# Design review: a minibinder against a Sesamum pectinesterase inhibitor domain

The target was a pectinesterase inhibitor domain-containing protein from Sesamum.

Target sequence: MNMAQNQARFTHNKIWALHEKIEDSTRNLNLIKQKQRYYKCHVKFSDVRRRLTEAKMGMLKGNSTSVRFYVSMAVNQAGSCEAEFGNPPRPPPAVAKDFGRLGDVCSIILAICDKV

Starting binder sequence: KKSPEEAFKDFKKNKKDDPAEAFVDIIKEYLGEEDAKEIKSQLKAAEVDDSDDIEDAAEVFFALIKNL

Modelled complex:
């Protein structure tokens, strides 16, 4: 559970840093659009982190159904954020890898839930 | 026999050159060979092989097997 929470925190903070690199005064329409995408993703990743905290609480209680439910909700919200970058302009490659990493670690947790 | 908490403590103490293999062996012991192969495949696909990440996966497993 910690690897998923740590990855989500890292991605959340990086998305906000990328948002802040784009000046509010910019007149570049692609940068304006990209800044809005980063803002939407920042909001979604606040929810991702909350759901992973709820999943950890379920794990500590030994409740595999609760873990599956909240990890699935977190994955769906991360996927919704990633979809914001499905058309040009695309996010930097480092952010794209972070989305993939979160999905991968969550898939392992869900596989464990399916077997117990 | 050992509680899941004791088994997790022993897993963390037993250092191997391949932590992912050690975790797969634990899955095989508790759930059988078919499930162990599936978890091994998922670990490989996700490239999860670091000791800390594997311990984190093992923590999830041992916390949840209490319901078996």

All structures and effects on binding described here were computed predictions, best read as informed guesses rather than measurements.

## Helices 3 and 4 against target Met59, Ile108 and Ile112

In trial 1, V60W within helix 4 of the binder was predicted to disfavor binding. Val60 had rested against target Met1, Met59 and Ile112. Tryptophan kept both methionines and reached target Ala55, Lys56, Val67 and Ile109, but left Ile112, while binder Phe23, Ala46 and Glu59 also lost contacts. Accommodating the large ring may have disturbed the surrounding fit, and Val60 was retained.

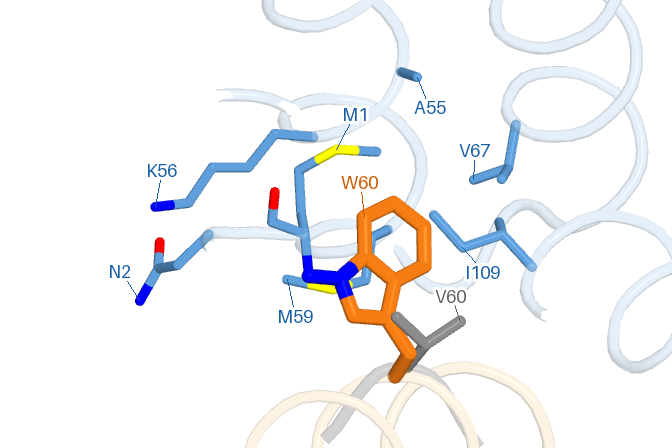
V60W, with the old side chain in gray, the new one in orange, and target residues including Met1, Met59, Val67 and Ile109 in blue. Throughout, dashed lines are the polar contacts of just the one model drawn; some don't hold up in repeat predictions, and the text doesn't count them.

The A46R variant of trial 2 was modelled to engage the target more strongly than the baseline did. Ala46, in helix 3, had touched target Asp104 and Ile108. Arginine kept both, formed a salt bridge with Asp104 and hydrogen-bonded to target Ser107. Pairing a positive side chain with the acidic residue probably supplied the gain, and A46R joined the baseline.

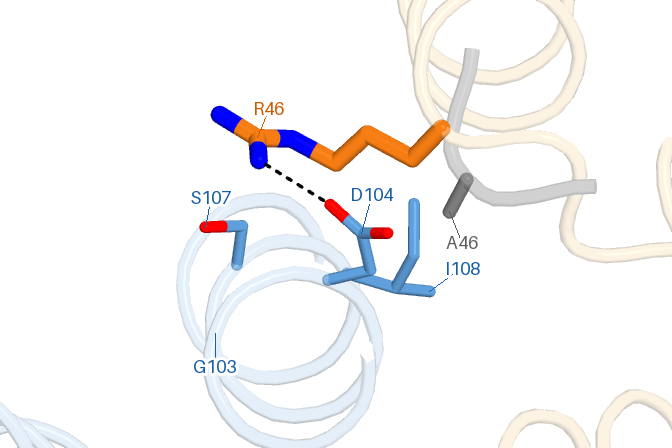
A46R beside target Asp104, Ser107 and Ile108.

Trial 3 looked at Q42L, which left predicted binding about where it was. Gln42, also in helix 3, had only grazed target Ile108, whereas leucine settled against it. Nearby, binder Ile39 exchanged target Ala111 for Lys115. Extra hydrophobic contact here apparently offered little, and the substitution was not kept.

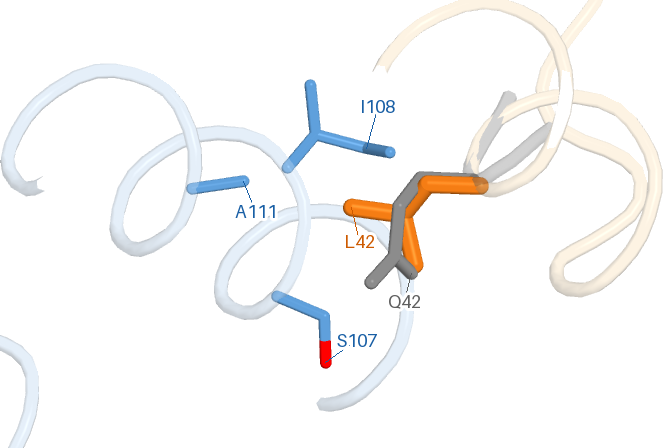
Q42L near target Ser107, Ile108 and Ala111.

All told, the F61R variant of trial 4 was predicted to bind far more weakly. Phe61, in helix 4, had covered target Ile112 and Val116. With arginine, the binder could not be placed reliably, so there were no new contacts to interpret. A charge was presumably costly against these nonpolar side chains, and Phe61 stayed.

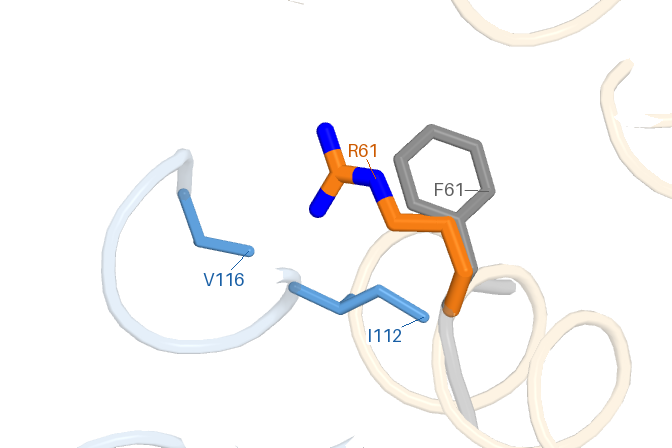
F61R with target Ile112 and Val116.

## Helix 4 and the target surface around Leu60 and Ile112

In trial 5, A63N improved predicted binding. Both alanine and asparagine lay against target Met59 from helix 4. Elsewhere, binder Arg46 lost its hydrogen bond to target Ser107, and binder Asp56 lost its hold on target Met1. The contacts did not explain the gain. A63N was carried forward alongside A46R.

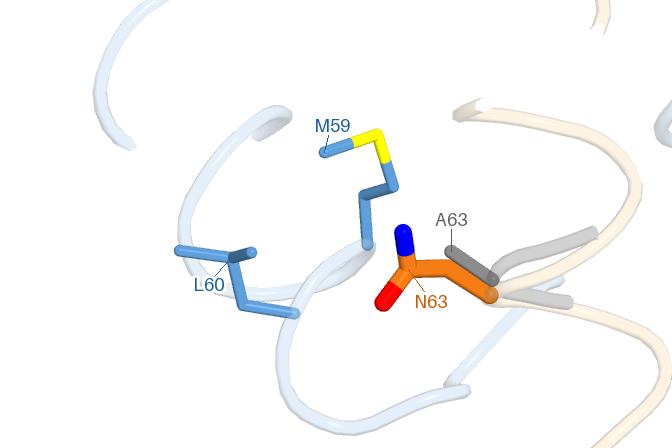
A63N beside target Met59 and Leu60.

For the K66W variant of trial 6, the prediction was much worse binding. Lys66, late in helix 4, had hydrogen-bonded to the backbone of target Leu60. Tryptophan found no lasting partner, and binder Asn67 lost its bond to the backbone of target Lys61. A flexible amine may have suited this polar edge better than a bulky ring, and lysine was retained.

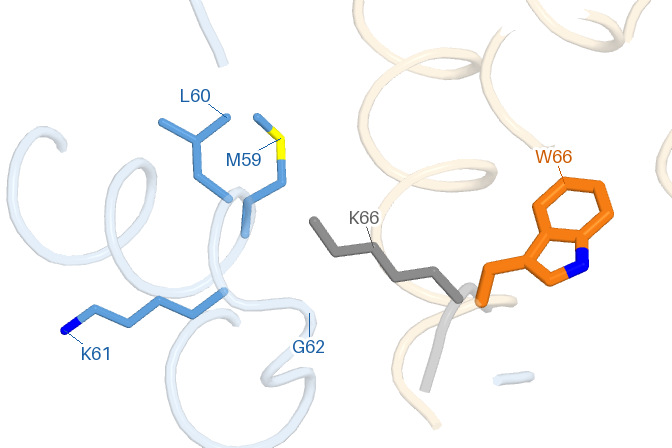
K66W near target Met59, Leu60, Lys61 and Gly62.

In trial 7, F61M within helix 4 disfavored binding in the model and was dropped. Methionine still touched target Ile112 but no longer reached target Val116, and binder Leu31, Arg46 and Lys66 lost contacts, although others formed. Together with F61R, this suggested that the position needed both nonpolar character and the breadth of a ring.

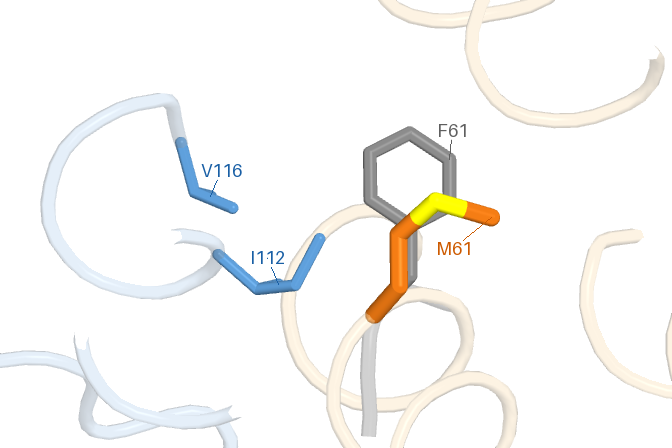
F61M with target Ile112 and Val116.

The A57L variant of trial 8 was predicted to engage the target about as strongly as the baseline did. Ala57, in helix 4, had scarcely reached target Met3, Ile108 and Ile112, while leucine made firm contact with both isoleucines. There seemed to be room for a larger side chain but little reward for filling it, so alanine stayed.

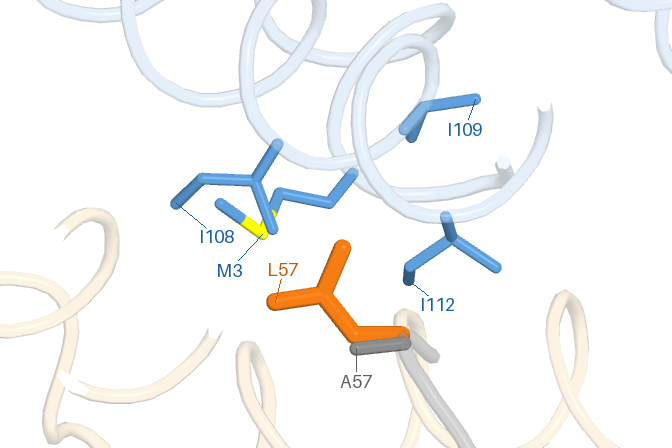
A57L among target Met3, Ile108, Ile109 and Ile112.

## The target's C-terminal helix

Trial 9 examined R46M, which greatly impaired predicted binding. Methionine preserved arginine's packing against target Asp104, Ser107 and Ile108, but could not form the salt bridge with Asp104. Since arginine outperformed both alanine and this long, neutral side chain, charge was the likeliest source of its advantage. Arg46 was kept.

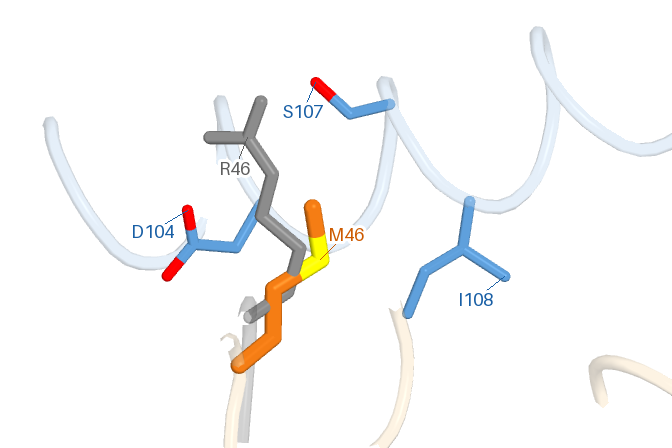
R46M beside target Asp104, Ser107 and Ile108.

Overall, the F23Y variant of trial 10 was computed to bind far more weakly and was discarded. Phe23 had reached from helix 2 to target Ile112, which tyrosine only brushed. The added hydroxyl may have been hard to accommodate in nonpolar surroundings, though the modest contact change did not by itself account for so large a loss.

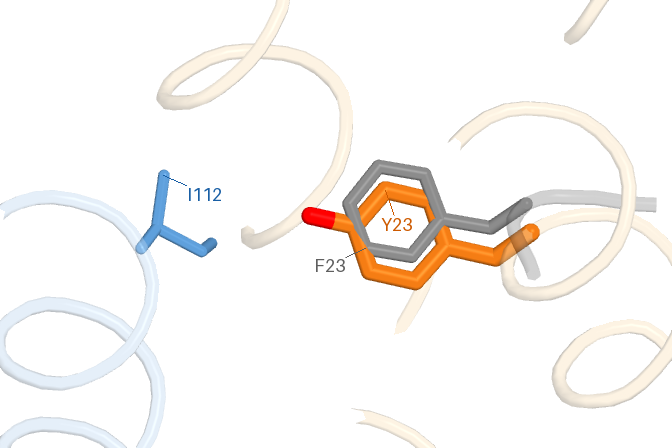
F23Y near target Ile112.

In trial 11, L64W sharply weakened predicted binding. Leu64, in helix 4, had nestled among target Gly62, Ser64 and Val116. The tryptophan variant yielded no trustworthy arrangement of the complex. Crowding between the target's loop and its C-terminus was a plausible but unconfirmed cause, and leucine remained.

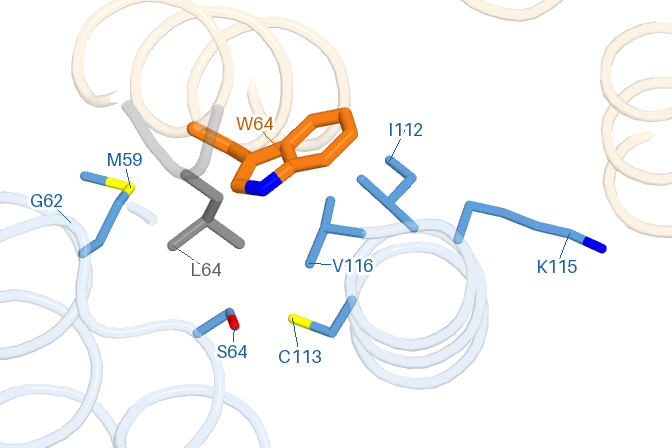
L64W with target residues including Gly62, Ser64, Ile112 and Val116.

## Helix 4 and the target's termini

For the V60Y variant of trial 12, the prediction was roughly unchanged binding. Valine had contacted target Met1, Met59, Ile109 and Ile112. Tyrosine gave up Met1 and Ile112, but reached target Val67 and hydrogen-bonded to target Asn2. Unlike tryptophan, it cost no contacts elsewhere, which perhaps explained why this ring was tolerated. The baseline kept valine.

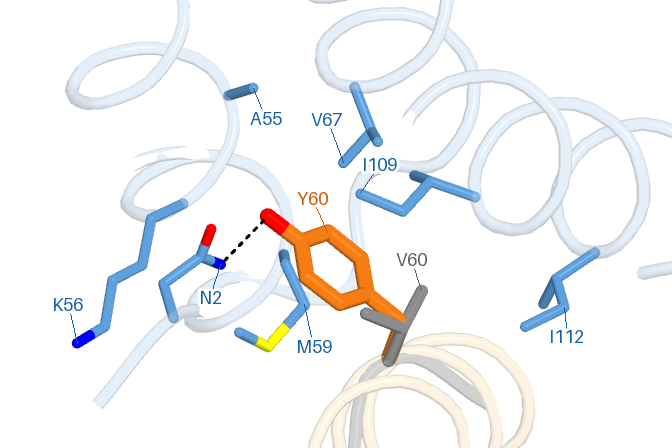
V60Y among target residues including Asn2, Met59, Val67 and Ile109.

In trial 13, D53E within helix 4 had a neutral influence on predicted binding and was not adopted. Glutamate maintained aspartate's salt bridge with target Arg101 but lost its contact with target Met3. The charge pair apparently accommodated either side-chain length.

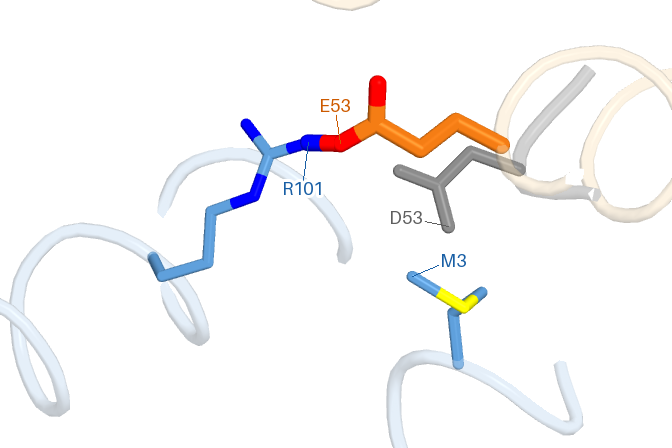
D53E beside target Met3 and Arg101.

The I65F variant of trial 14 was modelled to engage the target about as well as the baseline did, and was not kept. Ile65, in helix 4, had skimmed target Val116, whereas phenylalanine pressed against it. Binder Leu64 gained contacts with target Met59 and Val67, but binder Lys66 and Asn67 lost their hydrogen bonds to the target backbone. These changes may have offset each other, and they cautioned against blaming lost hydrogen bonds alone for the K66W outcome.

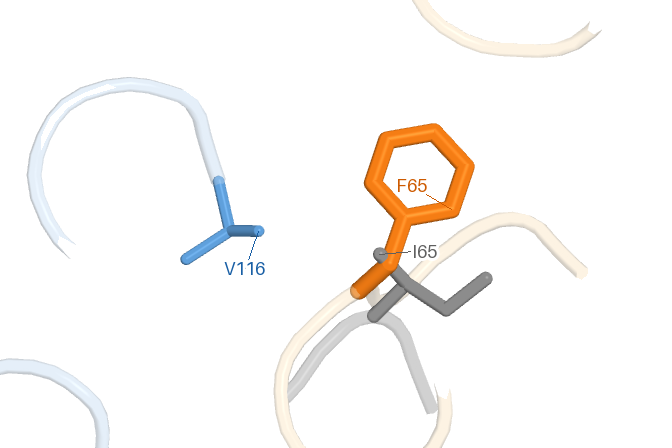
I65F near target Val116.

## Helix 3 and the adjoining loop at target Ile108

Trial 15 turned to L43F, which impaired predicted binding. Both leucine and phenylalanine met target Ile108 from helix 3, so the contacts gave no clear reason. The rigid ring may have fitted less comfortably, and leucine stayed. Binder Asp56 regained target Met1, but that had also happened in neutral and much poorer variants.

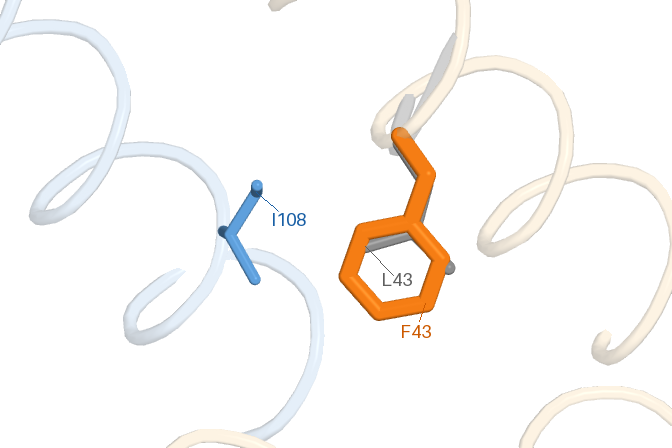
L43F beside target Ile108.

All told, the V48P variant of trial 16 was expected to bind far more weakly and was rejected. Proline, like valine, touched target Ile108 from the loop between helices 3 and 4, and contacts were even gained elsewhere, leaving the loss unexplained. Proline restricts the backbone and lacks an amide hydrogen, either of which might have strained the loop.

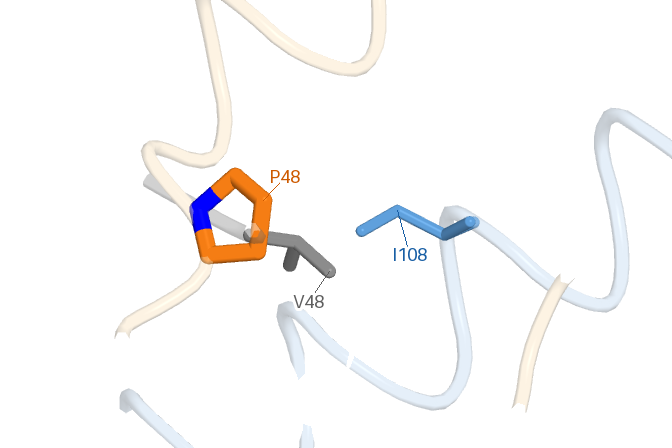
V48P beside target Ile108.

## The interface as a whole

The best design carried A46R/A63N. It was predicted to bind better than the starting design, and its interface was modelled with confidence.

Final binder sequence: KKSPEEAFKDFKKNKKDDPAEAFVDIIKEYLGEEDAKEIKSQLKAREVDDSDDIEDAAEVFFNLIKNL

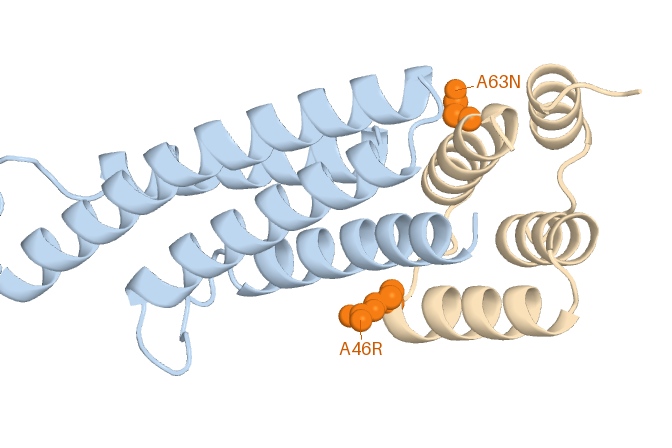
The final complex, with the target in pale blue, the binder in pale orange and the A46R/A63N side chains as orange spheres.

The predictions favored a closely fitted nonpolar face over target Ile108, Ile112 and Val116. On the binder, that meant Leu43 and Val48 against the first, Phe23 and Phe61 against the second, and Phe61 and Leu64 against the third. Near target Met59, binder position 60 accepted valine or tyrosine, and position 63 did better with asparagine than with alanine.

Around that face, the predictions favored complementary polar groups, most clearly binder Arg46 opposite target Asp104. Either acidic residue served at binder position 53 opposite target Arg101, and binder Lys66 and Asn67 bonded to the target backbone from Leu60 to Gly62. Binder Asp35 and Glu38 paired with target Lys115, although neither was varied.

The binder substitutions to avoid, by these predictions, were tryptophan at 60, 64 or 66, arginine or methionine at 61, tyrosine at 23, phenylalanine at 43, proline at 48 and loss of the charge at 46. Added hydrophobic contact at 42, 57 or 65 was tolerated but brought no predicted gain.